# A helical minibinder on the sheet of a SnoaL-like domain

A tryptophan stood out on the strands of the target, a SnoaL-like domain protein from Alphaproteobacteria. It shared the binding site with leucines, other aromatic rings, and a number of amide and arginine side chains. A 65-residue helical minibinder lay against this mixed surface. All structures and binding changes described here were predicted by computation, and none was observed experimentally.

Target sequence: MTASNLATVTDTQPVIEQLLRLFEAGDPALMGLIAADIDFRIDHYRDSAGVDISWQQATDIEGFGVILSRLGPEVFPQGTKIVGLNSQDLGDGWYNTRFHQRYHYAVRDRMVESVTFILSHQADGKIDYFRETVTTVNDI

Starting binder sequence: REAMIRRIAASFNFFQPLLRRRLRRLLRRAAASGNDNDLEQVEQLAYSAKHDPEFRRILERLERR

A model of the two together, with the target as the first chain:
């Protein structure tokens, strides 16, 4: 018997990674990880000419839910697959997460891979601050 | 690999001393991990902090608490 096959890596997984896995699964349980007063925004730090992201910010869970309902049809009509996740613990519940995805991107009508970075804060098992910056979106 | 670490560390000179210290700590952790993606992630954090004042203010707030 090998002890390594029985080990679990469960104690300290950041809430942001749990959230992203539920998002990948299309699982509405993800709403349970969102604080009522979440400060949420998806943005670009490089020129992304022609992409309207004005609707991708919210200041509470109700507004977050509206954004989520639009992400499916307007960005991820076929959902997404996580290629990689890596989180840096910044302290005091803050994390910087590299989020690498593959999906059919509605805006370009083709398969893409994207790398984004998410600054998040968690308290009491919930995300209350979320800033995703889209850095690359490459056709595949 | 050492050249990449030195390049990333040199980029921290832009920042105030307290934020520079936090970034150096993150870089040391990333270097110890053996995973070059961790180094890339520290580099992107520094890039984001340099070019997005909101990110920079959040990171600076963590230093002051």

Each round altered the current lead, the best design up to that point, and was judged against it.

## Helix 3 and helix 2 along the strands

Round 1 made the change Q41I in binder helix 3. The glutamine had hydrogen-bonded to the backbone of target N86 and N96 and to the N86 side chain, while resting against target Q88 and F117. With Q41I engineered into the binder, the target was predicted to find it a far tighter partner, and the variant became the current lead.

The isoleucine lay against target N86, S87, N96, R98 and F117, and its backbone hydrogen-bonded to N96. Even polar residues offer carbon surfaces, and covering these was probably worth more than the glutamine's hydrogen bonds, which had to compete with water.

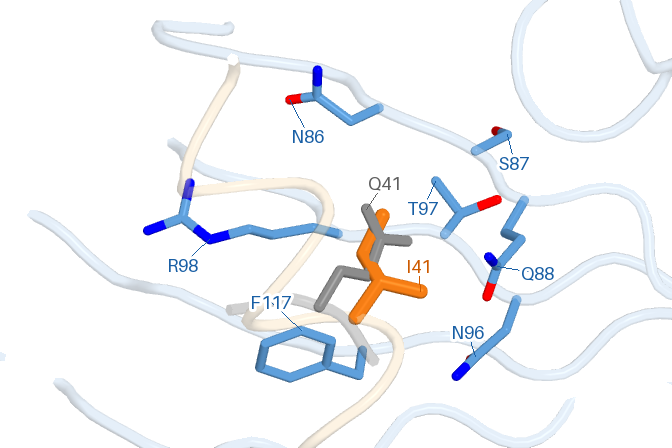
Q41I beside target N86, N96, R98 and F117, with the old side chain gray, the new one orange and target residues blue. These views use one predicted model apiece and draw its polar contacts as dashes; the text counts only contacts that most of the models share.

Round 2 introduced L26R in helix 2, where the leucine had leaned on target Q88 and L90 and hydrogen-bonded to Q88 through its backbone. The binder carrying L26R underperformed the current lead in modelled binding and was set aside. The arginine still touched target L90 and bonded to its backbone, but contact with Q88 disappeared, and binder R22 lost its own bond to the L90 backbone. One arginine seemed merely to have replaced another, at the cost of the leucine's fit.

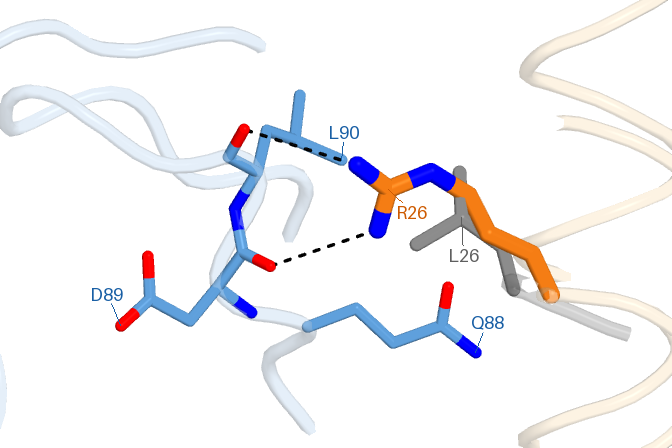
L26R beside target Q88, D89 and L90.

Round 3 tried I41V, shortening the isoleucine that spanned target N86, S87, N96, R98 and F117. In essence, I41V pushed predicted binding downward, so isoleucine stayed. Valine retained much of the same footing but no longer reached target S87 or F117. Both side chains are branched and nonpolar, which suggested that the extra carbon's reach mattered.

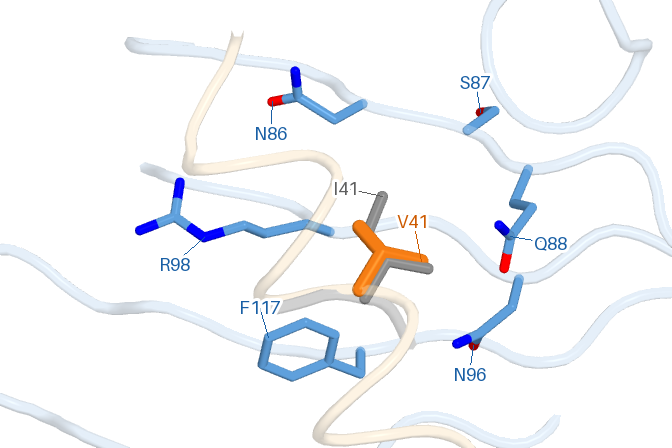
I41V among target N86, S87, N96, R98 and F117.

Round 4 made D38A in helix 3, removing an aspartate that only grazed target N86. In the model, the variant engaged the target less strongly than the current lead did, and it was dropped. The alanine found no lasting partner. Elsewhere, binder L26 left target L90, and binder I41 lost its backbone bond to target N96. A polar side chain here may have helped to seat the helix, although its own faint contact explained little.

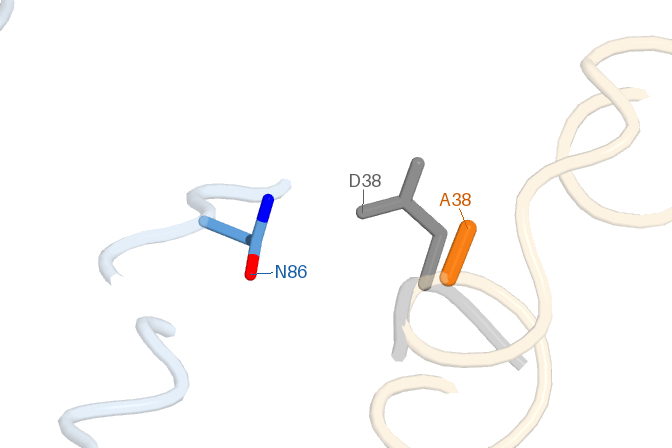
D38A near target N86.

## Helix 4, the tryptophan and the target's arginines

Round 5 placed L62M in helix 4, where the leucine had touched target L90, D92 and W94. In silico, the variant's affinity declined relative to the current lead, which kept its leucine. Methionine still met target L90 and W94 but lost D92. Its flexible, unbranched chain probably fitted this patch less snugly and cost more to hold still.

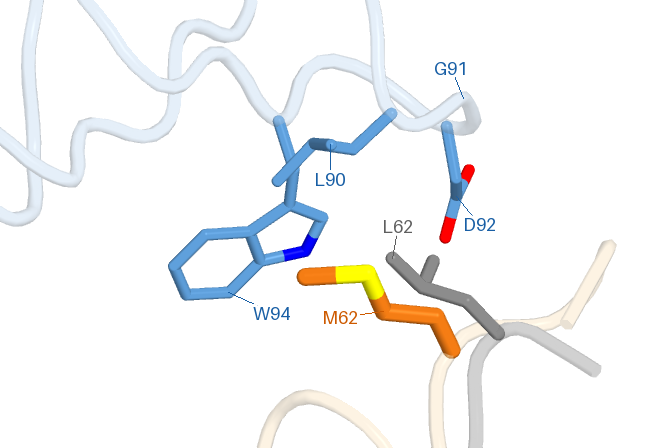
L62M against target L90, D92 and W94.

Round 6 made I58W one helical turn away, replacing an isoleucine that sat against the rings of target W94 and Y129. As far as predicted binding went, I58W was severely detrimental and was discarded. The binder could not be placed reliably on the target, so no new contacts could be described. A plausible inference was that the indole was too bulky for the space.

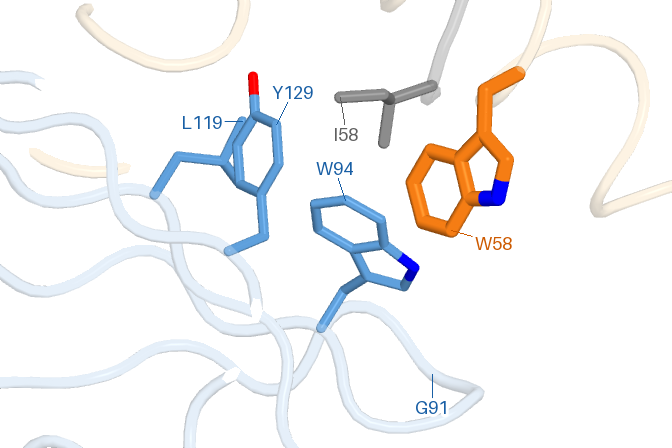
I58W with target W94, L119 and Y129.

Round 7 combined N37L in helix 3 with E54P in helix 4. The asparagine had touched and hydrogen-bonded to target R98. The glutamate had formed salt bridges with target R41 and R131 and a hydrogen bond with target Y129, despite lying near the like charge of target D39. With both changes built in, the target was expected to find the binder a far looser partner, and neither was kept.

The leucine rested on target N86 and R98, while the proline made no steady contact. Losing the glutamate's polar network was a likely cost, and proline can also disturb a helix, but the pairing left each change's share unknown.

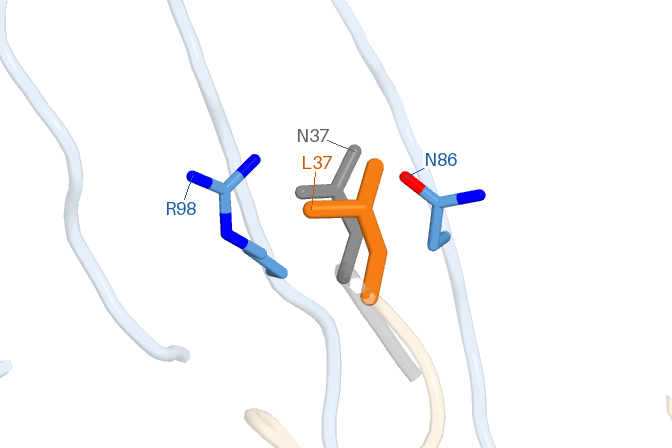
N37L beside target N86 and R98.

Round 8 tested I58F, again replacing the isoleucine that met target W94 and Y129. Carrying I58F, the binder fell far short of the current lead in computed binding. The phenylalanine touched target W94 but not Y129, and binder E54 also lost its hold on that tyrosine. The rigid ring apparently fitted poorly enough to unsettle a neighbouring interaction.

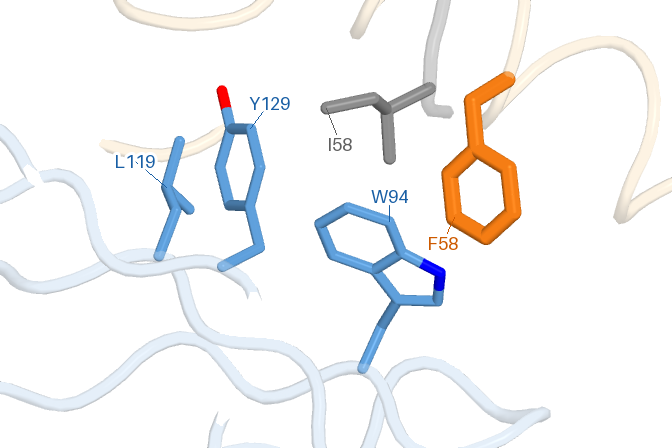
I58F with target W94, L119 and Y129.

Round 9 changed the glutamate alone, with E54Y at the position that had linked target R41, R131 and Y129. Put simply, E54Y drove predicted binding sharply downward, and the glutamate remained. The new tyrosine lay against target Y129, but the salt bridges and hydrogen bond were gone, and binder I58 slipped off Y129. Ring contact seemed a poor substitute for a negative charge beside these arginines.

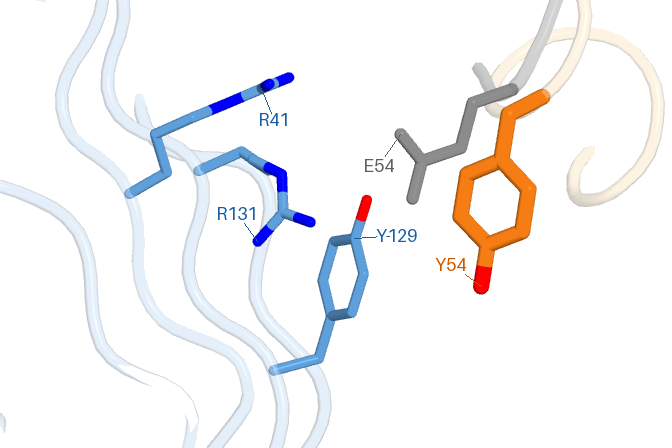
E54Y among target R41, Y129 and R131.

## Around target R98, L90 and L119

Round 10 made E40L in helix 3. This glutamate had formed a salt bridge with target R98 and lain against both R98 and F117. The variant was predicted to engage the target less strongly than the current lead did, and it was not retained. Leucine preserved contact with target R98 but could not pair with its charge, and it lost F117. Either loss could have contributed.

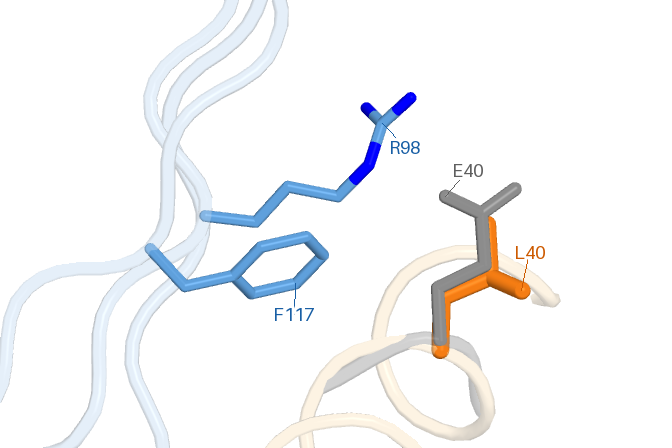
E40L beside target R98 and F117.

Round 11 paired R22H in helix 2 with E40R. Binder R22 had hydrogen-bonded to the backbone of target L90, and binder E40 had paired with target R98. In silico, affinity declined steeply relative to the current lead, and both changes were dropped. The histidine had no stable contact, and the new arginine only brushed target R98 and F117. Turning a salt bridge into a meeting of positive charges was a plausible penalty, though its effect could not be separated from that of R22H.

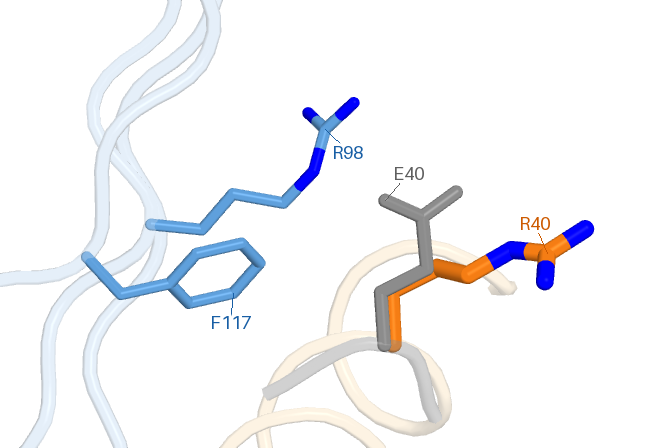
E40R beside target R98 and F117.

Round 12 introduced L26A, trimming the leucine that covered target Q88 and L90. For modelled binding, L26A was strongly detrimental, so leucine stayed. Alanine scarcely reached target Q88 and missed L90, and binder I41 lost its backbone bond to target N96. Taken with L26R, this suggested that the position needed a sizeable nonpolar side chain able to cover Q88 and L90 together.

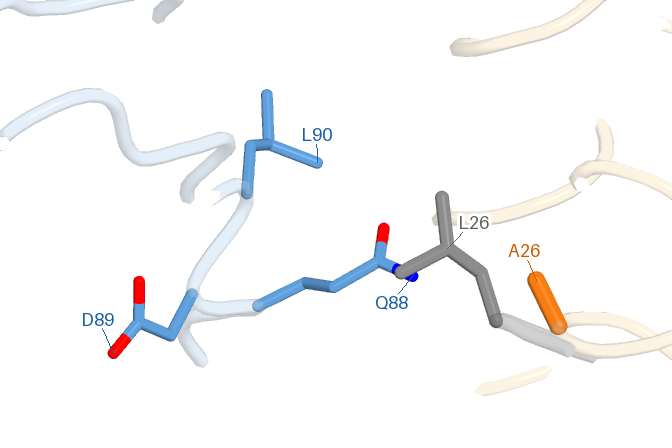
L26A near target Q88, D89 and L90.

Round 13 made I58Y at the isoleucine lying on target W94 and Y129. Once I58Y was engineered in, the target was predicted to find the binder a much looser partner, and the current lead stood. No dependable arrangement of the complex emerged. Tryptophan, phenylalanine and tyrosine had now all fared badly here, which pointed to a space suited to a compact aliphatic group.

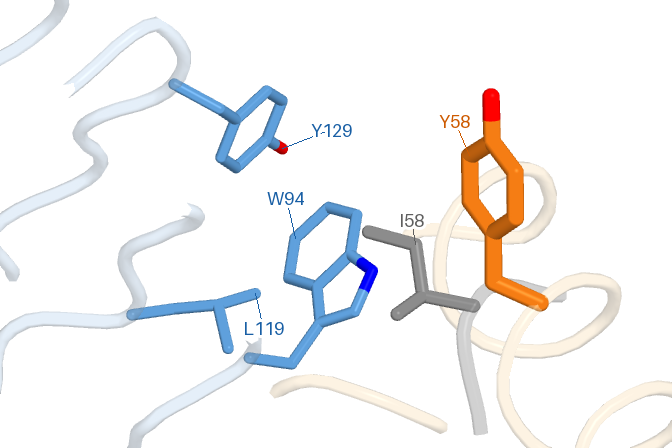
I58Y with target W94, L119 and Y129.

Round 14 combined R22F in helix 2 with F55I in helix 4. The arginine had bonded to the backbone of target L90, and the phenylalanine had rested on target L119 and R131. The binder carrying both changes far outperformed the current lead in predicted binding and took its place.

Binder F22 only skimmed target L90, while binder I55 kept target L119 and gave up R131. These sparser contacts did not explain the gain. A smaller residue at position 55 might have let helix 4 settle better, or removing the arginine might have spared the cost of partly burying a charge. Neither change was tested alone, so the credit belonged to the pair.

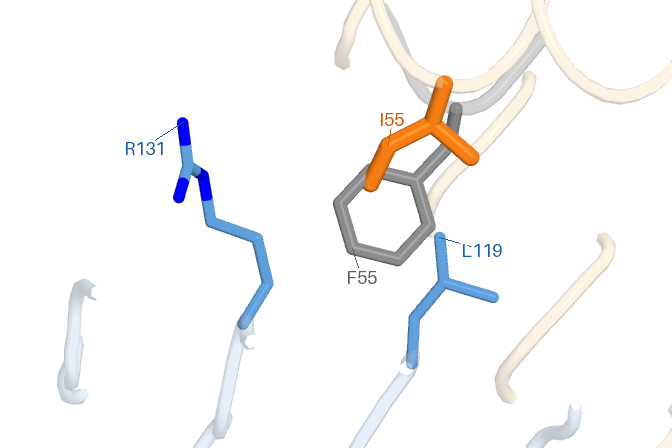
F55I beside target L119 and R131.

## The rim of the interface and beyond

Round 15 made P17A in helix 2, at a proline with no persistent target contact. Basically, P17A moved predicted binding nowhere, and it was not carried forward. The alanine likewise stayed clear of the target. Binder Y47 lost its contact with target Y45, which hinted that this loop contact contributed little.

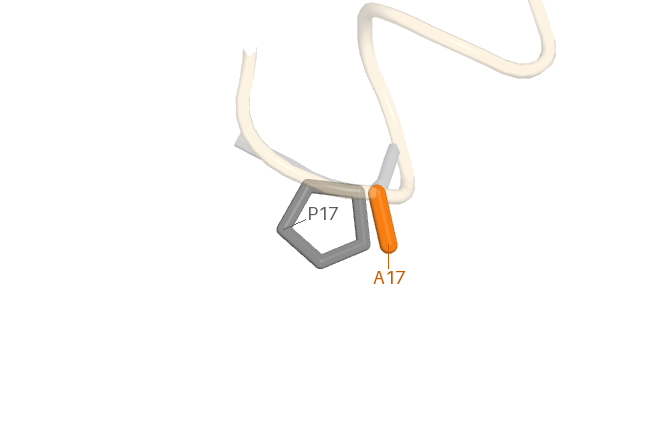
P17A, with no target residue close enough to be drawn.

Round 16 made E63A in helix 4, at a glutamate that also lacked a steady partner on the target. In the model, the variant engaged the target more strongly than the current lead did, and it became the new lead. The alanine made no lasting contact either. Binder L45 gained contact with target N96 and binder L62 lost target L90, but the L45 contact had also appeared in weaker variants, so these shifts offered no clear explanation. Alanine's preference for helices, or the removal of a negative charge, may have acted indirectly.

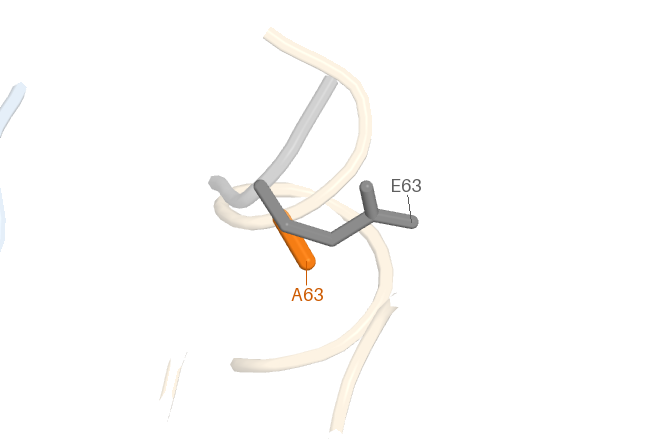
E63A, with no target residue near enough to appear.

Round 17 tried D38N at the aspartate that grazed target N86. The variant's computed affinity was about on par with the current lead, which kept the aspartate. Asparagine touched target N86 just as lightly, and binder N37 gained a hydrogen bond to it. Set beside D38A, this suggested that size or polarity mattered more than charge at position 38.

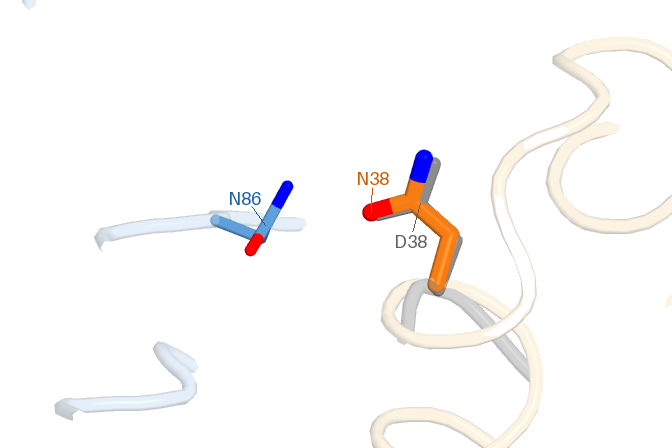
D38N near target N86.

Round 18 introduced N37H, replacing the asparagine that touched and hydrogen-bonded to target R98. As far as predicted binding went, N37H was essentially neutral and was not adopted. Histidine stayed against target R98 without the hydrogen bond, so that bond was probably worth little, or the ring made up for it.

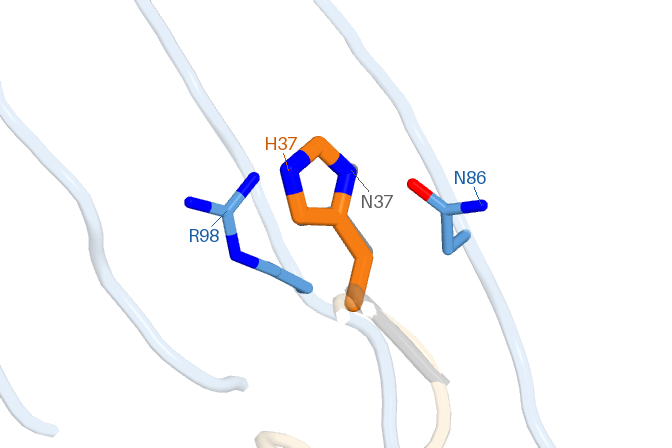
N37H beside target N86 and R98.

## The interface as a whole

The best design overall was the lead from round 16, which carried Q41I, R22F, F55I and E63A. It was predicted to bind far better than the starting design, and its interface was modelled with confidence.

Final binder sequence: REAMIRRIAASFNFFQPLLRRFLRRLLRRAAASGNDNDLEIVEQLAYSAKHDPEIRRILERLARR

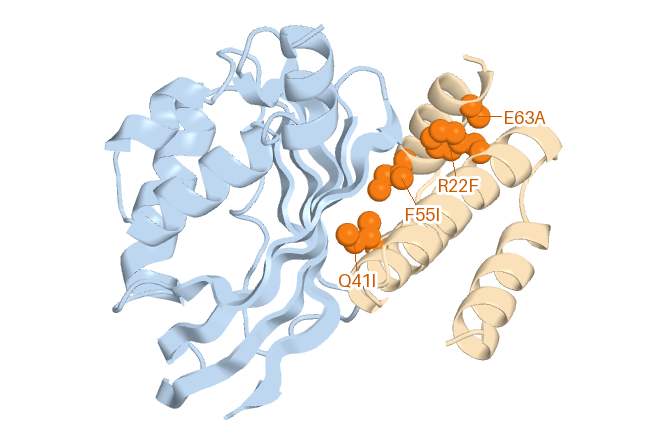
The final complex, with the target pale blue, the binder pale orange and the side chains that differ from the start as orange spheres.

The predictions favored branched aliphatic side chains against this target's strands. Isoleucine at binder position 41 covered the patch from target N86 to F117 and outdid both glutamine and valine. Leucine at binder position 26 suited target Q88 and L90, while isoleucine at 58 and leucine at 62 suited target W94. Around these nonpolar contacts, the models preferred glutamate at binder positions 40 and 54, facing target R98 and R131 respectively.

Binder F22 and I55 were favored as a pair, and alanine at 63 was favored without steady contact of its own. Position 38 accepted aspartate or asparagine, position 37 asparagine or histidine, and position 17 proline or alanine. The predictions argued against arginine at 26, alanine at 38, methionine at 62 and loss of the acid at 40. Among single changes, they weighed most heavily against an aromatic ring at 58, alanine at 26 and tyrosine in place of the glutamate at 54.